The target is a bacterial PRC-barrel domain-containing protein with the sequence: MNTNQTKISEIQFYPIKPKDGLLGFVSFVLDDKFWMGSVAVFSRRDGGYRLVYPTRKVADQNINIFHPIDQVVGRQAETAISEKVAKIISEPYESIEPPSSQ

The starting design is a 91-residue minibinder with the sequence: DYWEKLDLSDSLDLVEFMEILLSLIIKADKTDSETERNEIKNVIRRMAAKLKKNFPQFAKLFDRFVSAVNKSDFKEVKETYSIMVRVIFSQ

Predicted complex (target, then binder):
């Protein structure tokens, strides 16, 4: 059991119509305690994915509302989310379990 | 209520709406307060009604979601929510 591990759970991907590499947005729960939303997902040229954490404008600069400050946590989030996004994008949407009729 | 003003025909507003809904589902699931849970469930039901108005083609799915909310069956709530995201964002 490593006590310094970060837990990423409840990953949800919201695909949108692709524009300038933007594929959609993701939300997740950090350490079972913080719901983190509005993280943008961009395609990379090598077929991977890149996360862009939300910002707001303060004076003349864009400041992250939240972002990983630990590179290990950043990579863990990117890896977990990339696996989920890749799986969703590679499956035809019409082959996904249909809505229940009732 | 901020989500009431979101335009669900706009893709970014729709993402924001669905994110708010998920955050409320997770909060309702985790709370130990029955009073708080019922208050959140009321908001969730109103959000589902807005979805049904904007996506009437998925009305049965939203009814299934609401039924699960009414029972506090959060496993089923999360399952139906995931299906809702798939169908709403698949065009």
């Amino acid at each position: 059991m490593n006590t310094n591990q970060t837990k990423i759970s409840e990953i949800q991907f919201y695909p949108i119509k692709p524009k300038d590499g933007l594929l959609g947005f993701v939300s997740f729960v950090l350490d079972d305690k913080f719901w983190m939303g509005s993280v943008a997902v961009f395609s990379r040229r090598d077929g991977g994915y890149r996360l862009v954490y939300p910002t707001r404008k303060v004076a003349d600069q864009n400041i992250n509302i939240f972002h990983p400050i630990d590179q290990v946590v950043g990579r863990q989030a990117e890896t977990a989310i990339s696996e989920k996004v890749a799986k969703i994008i590679s499956e035809p949407y019409e082959s996904i379990e249909p809505p229940s009729s009732q | 209520d901020y989500w009431e003003k979101l335009d669900l025909s706009d893709s970014l507003d729709l993402v924001e709406f669905m994110e708010i809904l998920l955050s409320l589902i997770i909060k309702a699931d985790k709370t130990d307060s029955e009073t708080e849970r019922n208050e959140i469930k009321n908001v969730i039901r109103r959000m589902a009604a807005k979805l049904k108005k904007n996506f009437p083609q998925f009305a049965k799915l939203f009814d299934r979601f609401v039924s699960a909310v009414n029972k506090s069956d959060f496993k089923e709530v999360k399952e139906t929510y995931s299906i809702m995201v798939r169908v709403i964002f698949s065009q």

The site centres on target strands that present the aromatic side chains Tyr14, Phe25 and Trp35 beside polar Glu10 and Gln12. Helices 1 and 4 of the binder lie against this surface. All structures and binding outcomes described here are computed predictions, not measurements. Each mutant is made from, and compared with, the parent, meaning the best binder design so far.

The mutant combining p.Ser11Pro in helix 1 with p.Ser90Ala in helix 4 has higher predicted affinity than the start. Position 11 makes no lasting target contact as either residue, and alanine gives up the packing of Ser90 against target Tyr93. The contacts do not explain the gain. Both changes pass into the new parent.

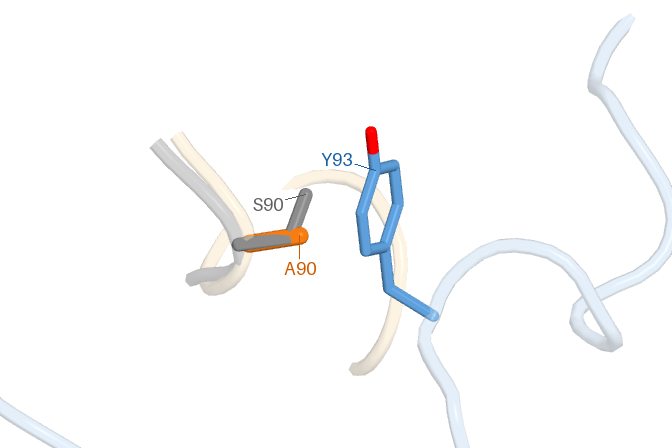
The p.Ser90Ala change beside target Tyr93, with the old side chain in gray, the new one in orange and the target in blue. Throughout, dashed lines are the polar contacts of just the one model drawn; the text follows the consensus of the predictions, so the two can differ.

With p.Phe58Leu in a loop and p.Ala59Val in helix 3, predicted affinity is about the same. Phe58 rests against target Pro99, whereas leucine only grazes target Pro98, and position 59 stays out of contact. The ring's packing appears dispensable, and the parent is kept.

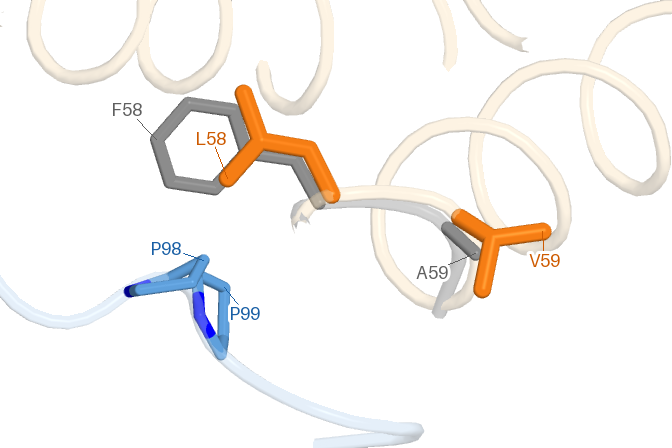
The p.Phe58Leu and p.Ala59Val changes with target Pro98 and Pro99.

The helix 1 change p.Lys30His leaves predicted affinity essentially unchanged. Lysine donates a hydrogen bond to the backbone of target Asp32, a residue the shorter histidine scarcely reaches. A bond from a flexible side chain, in competition with water, may be worth little. Lys30 stays.

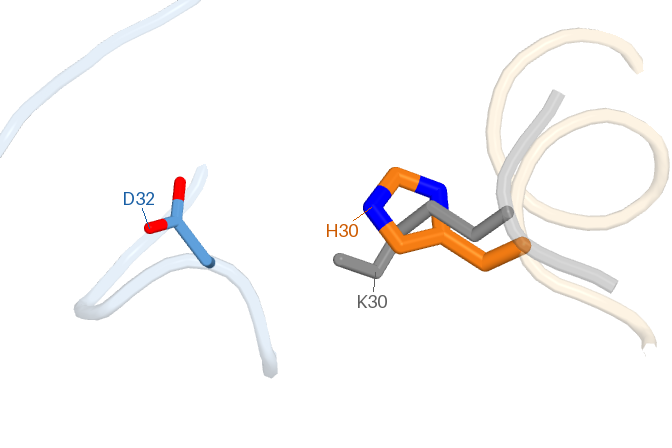
The p.Lys30His change beside target Asp32.

Predicted affinity is lower when p.Val15His in helix 1 accompanies p.Phe58Tyr in the loop. Like valine, His15 lies against target Tyr14 and Phe25, but the binder's Leu12 loses its contact with that phenylalanine. Tyr58 also lets go of target Pro99. A larger, polar ring at 15 may disturb the hydrophobic patch, although the two effects are not separated here. Neither change is kept.

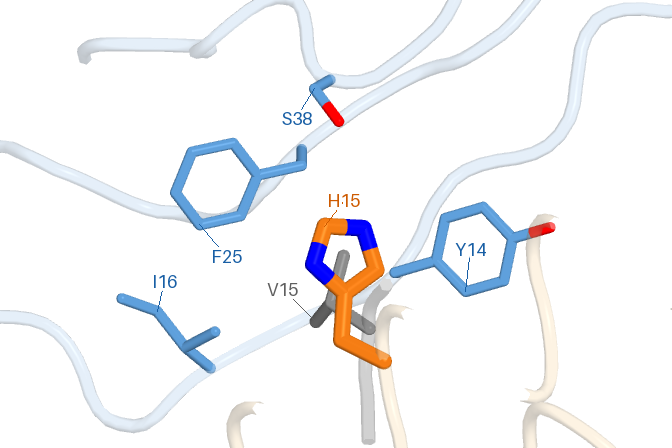
The p.Val15His change among target Tyr14, Ile16, Phe25 and Ser38.

Pairing p.Ala59Leu in helix 3 with p.Lys78Asn in helix 4 gives far lower predicted affinity. Position 59 has no stable target contact before or after. Lys78, however, forms a salt bridge with target Glu10 that short, neutral asparagine cannot replace. The lost charge pair is the likelier cause, and the parent stands.

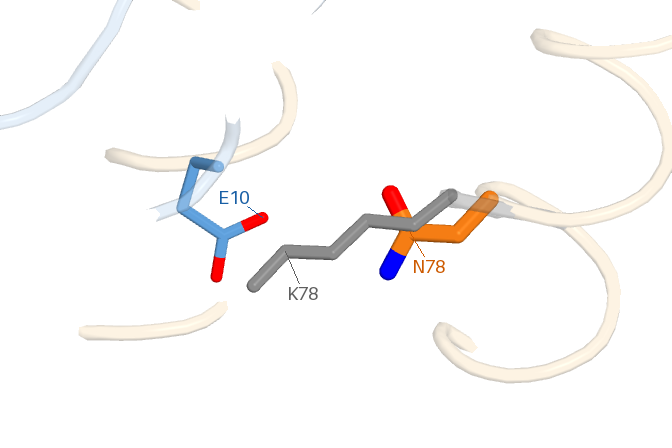
The p.Lys78Asn change beside target Glu10.

For p.Tyr81Trp with p.Arg86Met, both in helix 4, predicted affinity is much lower. In the parent, Tyr81 lies against target Gln12 and hydrogen-bonds to target Tyr14, while Arg86 forms a salt bridge with target Glu91 and touches target Ile96. The mutant cannot be placed reliably on the target and is set aside. Its chemistry suggests two possible costs: a bulkier ring without the hydroxyl, and a missing positive charge.

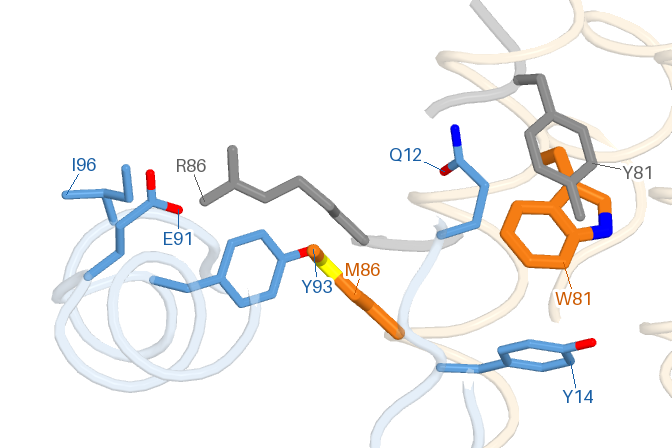
The p.Tyr81Trp and p.Arg86Met changes with target Gln12, Tyr14, Glu91, Tyr93 and Ile96.

The mutant carrying p.Ala59Gly and p.Phe89Gln falls far below the parent in predicted affinity. Phe89, in helix 4, covers target Tyr14 and Pro15, but glutamine retains only the proline contact. A new hydrogen bond from binder Ser82 to target Gln12 does not compensate. Lost aromatic packing is a plausible cause, though glycine could also loosen helix 3 without touching the target. Both changes are dropped.

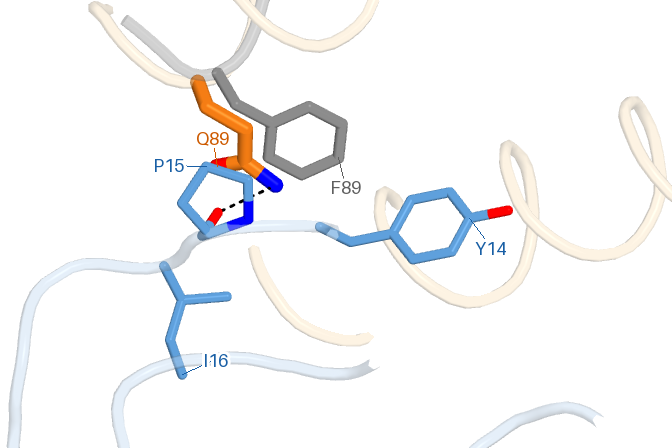
The p.Phe89Gln change with target Tyr14, Pro15 and Ile16.

Together, p.Ser23Arg in helix 1 and p.Val85Tyr in helix 4 lower predicted affinity sharply. Ser23 sits against target Trp35, and Val85 against target Gln12 and Tyr14. Both replacements are much larger, so crowding is a reasonable inference, but the mutant's position on the target is too uncertain to show it. The parent is retained.

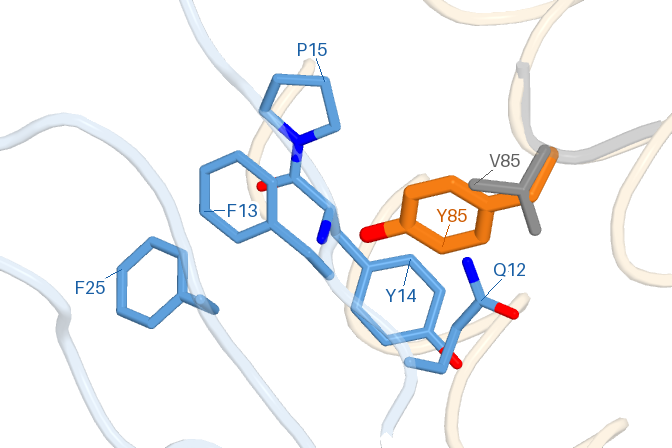
The p.Val85Tyr change, laid onto the parent's pose, with target Gln12, Phe13, Tyr14, Pro15 and Phe25.

On its own, p.Leu12Gly in helix 1 yields lower predicted affinity. Leucine meets the ring of target Phe25, and glycine has no side chain to offer in its place. This hydrophobic contact therefore seems useful, although the flexibility of glycine may also weaken the helix. Leu12 remains.

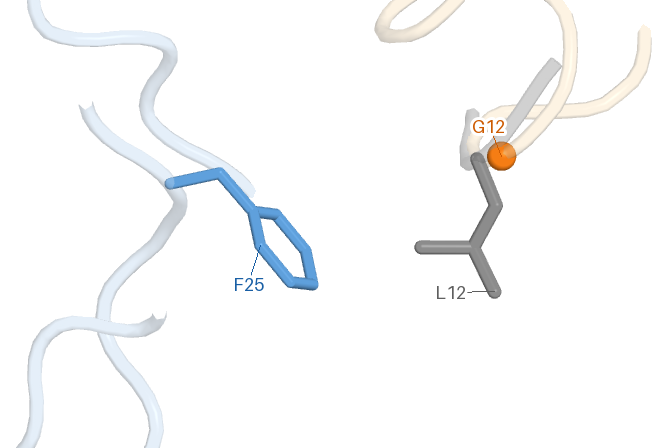
The p.Leu12Gly change beside target Phe25.

Predicted affinity holds roughly level with p.Lys60Phe and p.Leu61Ile in helix 3. Position 60 moves its contact from target Ser100 to Pro99, while position 61 loses its own contact with that proline. These exchanges may cancel, or the target's C-terminal loop may contribute little. Neither change is adopted.

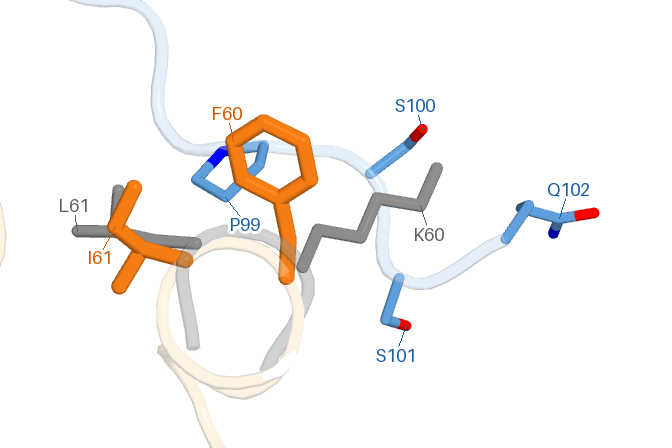
The p.Lys60Phe and p.Leu61Ile changes with target Pro99, Ser100, Ser101 and Gln102.

The single change p.Lys60Arg makes no appreciable difference to predicted affinity. Arginine preserves the charge but trades packing against target Ser100 for a glancing touch on target Gln102. This again suggests an undemanding part of the interface, and the parent keeps its lysine.

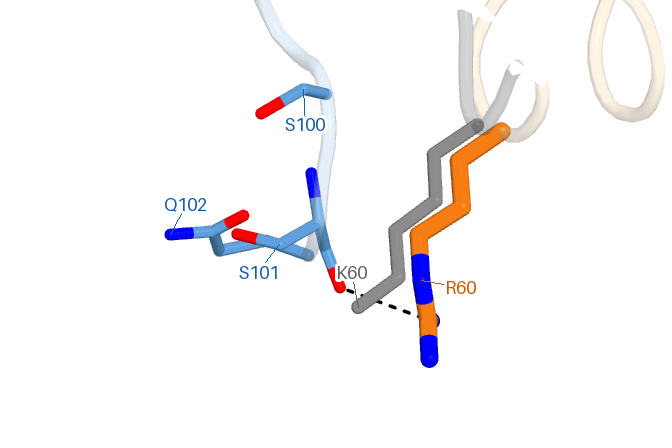
The p.Lys60Arg change with target Ser100, Ser101 and Gln102.

When p.Asn42Ser in helix 2 is combined with p.Phe58Tyr, predicted affinity is higher. Neither residue at 42 holds a target contact, and Tyr58 lacks the packing that phenylalanine makes with target Pro99. The contacts offer no explanation, though an effect on the binder's own fold is possible. This mutant becomes the parent.

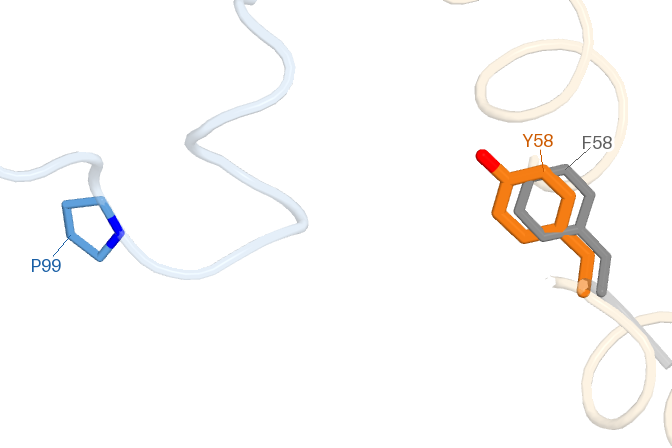
The p.Phe58Tyr change beside target Pro99.

The helix 4 pair p.Val85Tyr and p.Val87Lys has far lower predicted affinity. In the parent, Val85 fits against target Gln12 and Tyr14, while Val87 merely brushes target Tyr93. No dependable arrangement of the mutant complex emerges, and the pair is discarded. Tyr85 has now accompanied a large loss with two different partners, which suggests too little room for its ring, although it is not tested alone.

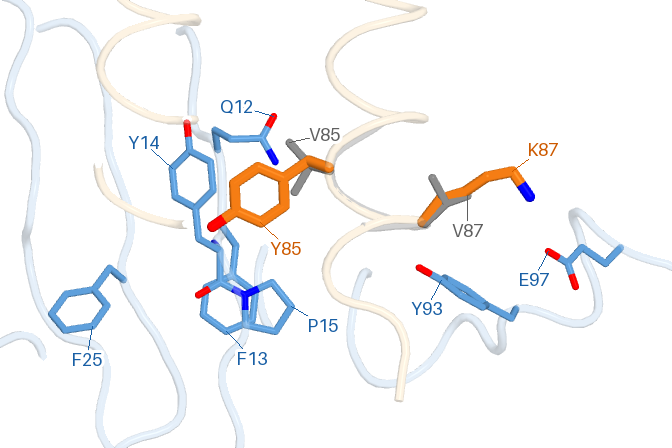
The p.Val85Tyr and p.Val87Lys changes, laid onto the parent's pose, with target Gln12, Phe13, Tyr14, Pro15, Phe25, Tyr93 and Glu97.

With p.Leu22His in helix 1, predicted affinity is higher. Leucine contacts only target Gln12. Histidine lies against target Glu10, Gln12 and Ser27 and hydrogen-bonds to target Ser27 and Trp35. Its ring can both pack and form hydrogen bonds, which probably suits this partly polar spot better than a hydrocarbon does.

Other binder residues adjust. Lys78 adds packing against target Glu10 and Ser82 gains a hydrogen bond to target Gln12, while Glu19 and Val85 stop packing against target Ser38 and Gln12, respectively. His22 is carried into the new parent.

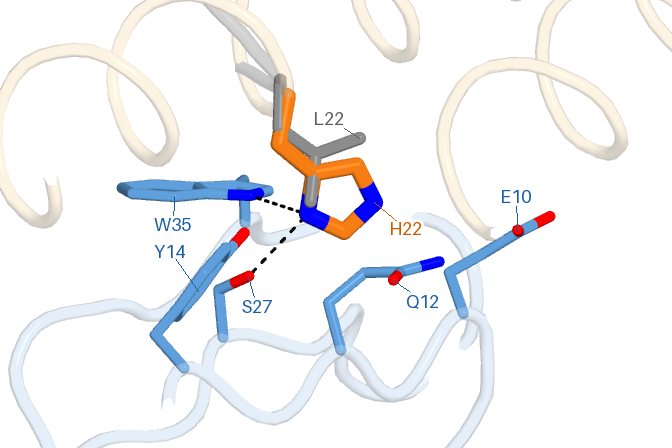
The p.Leu22His change among target Glu10, Gln12, Tyr14, Ser27 and Trp35.

A mutant with p.Arg46Lys in helix 2 and p.Val69Leu in helix 3 roughly matches the parent in predicted affinity. Neither position engages the target, before or after. The salt bridge from binder Arg86 to target Glu91 disappears at no evident cost, so that pairing may be expendable. The parent stays as it is.

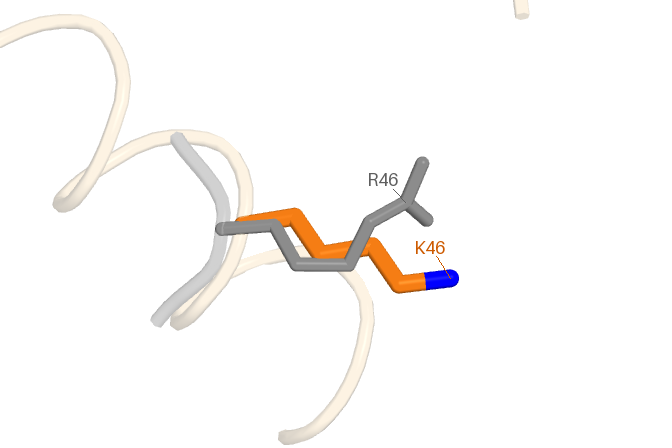
The p.Arg46Lys change, with no target residue near enough to be drawn.

Introducing p.Asp1Asn at the N-terminus alongside the reversion p.Tyr58Phe leaves predicted affinity about where it was. Position 1 has no steady target contact in either form, and phenylalanine loses the faint touch of Tyr58 on target Pro98. This hints that the earlier gain does not depend on the tyrosine hydroxyl, though neither comparison isolates it. The parent is unchanged.

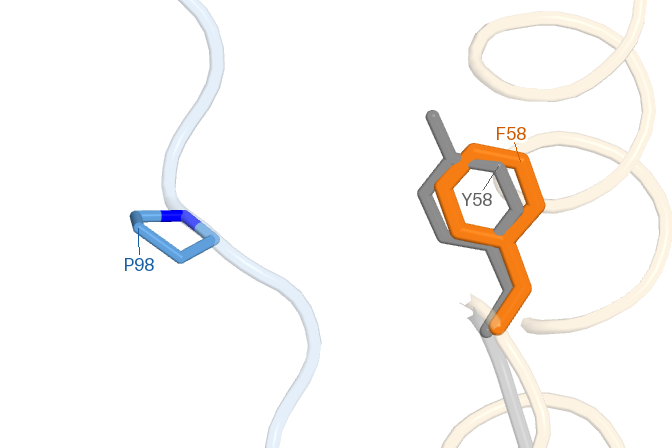
The p.Tyr58Phe change beside target Pro98.

Predicted affinity is far lower for p.Ile26Val in helix 1 with p.Tyr81Arg in helix 4. The shorter valine still meets target Val29 but no longer reaches target Glu10. Arg81 keeps the packing against target Gln12 and adds a hydrogen bond to it, but forfeits the one to target Tyr14.

Elsewhere, binder His22 and Ser82 lose their contacts with target Gln12, and binder Asp29 comes close to the like-charged target Glu10. These costs apparently outweigh a new backbone hydrogen bond from binder Met18 to target Tyr14 and renewed packing of binder Val85 against target Gln12. The loss cannot be assigned to one change, and neither is kept.

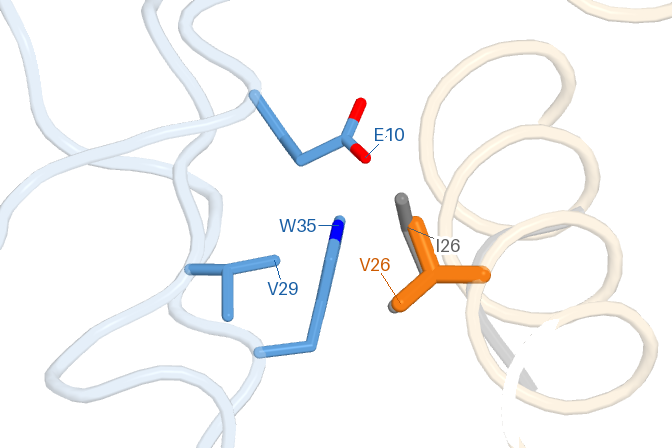
The p.Ile26Val change with target Glu10, Val29 and Trp35.

The best design overall carries p.Ser11Pro, p.Leu22His, p.Asn42Ser, p.Phe58Tyr and p.Ser90Ala. Its predicted affinity is far higher than that of the start, and its interface is modelled with confidence. Its sequence is: DYWEKLDLSDPLDLVEFMEILHSLIIKADKTDSETERNEIKSVIRRMAAKLKKNFPQYAKLFDRFVSAVNKSDFKEVKETYSIMVRVIFAQ

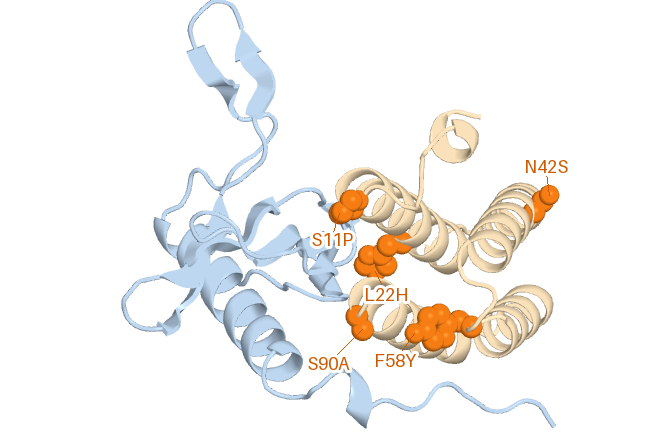
The whole final complex, with the target in pale blue, the binder in pale orange and the side chains that differ from the start as orange spheres.

Against this target, the predictions favor a binder whose helices 1 and 4 cover the aromatic patch with hydrophobic side chains. Binder Leu12 and Val15 meet target Phe25, while binder Val15, Met18, Val85 and Phe89 gather around target Tyr14. Beside that patch, they favor matched polar groups, most clearly a histidine at binder position 22 that bonds to target Ser27 and Trp35. Paired changes also support a positive charge at 78 and an isoleucine at 26, both facing target Glu10, and a tyrosine at 81 bonding to target Tyr14. Binder Glu19 hydrogen-bonds to target Ser38, but its importance is untested.

The predictions argue against glycine at binder position 12 and, less directly, against bulky residues at 85 and polar ones at 15 or 89. Ser23 and Arg86 are prudent to keep in the binder, since each is replaced only alongside another suspect change. Contacts from binder positions 30, 58, 60 and 61 to the target's loops appear to tolerate variation.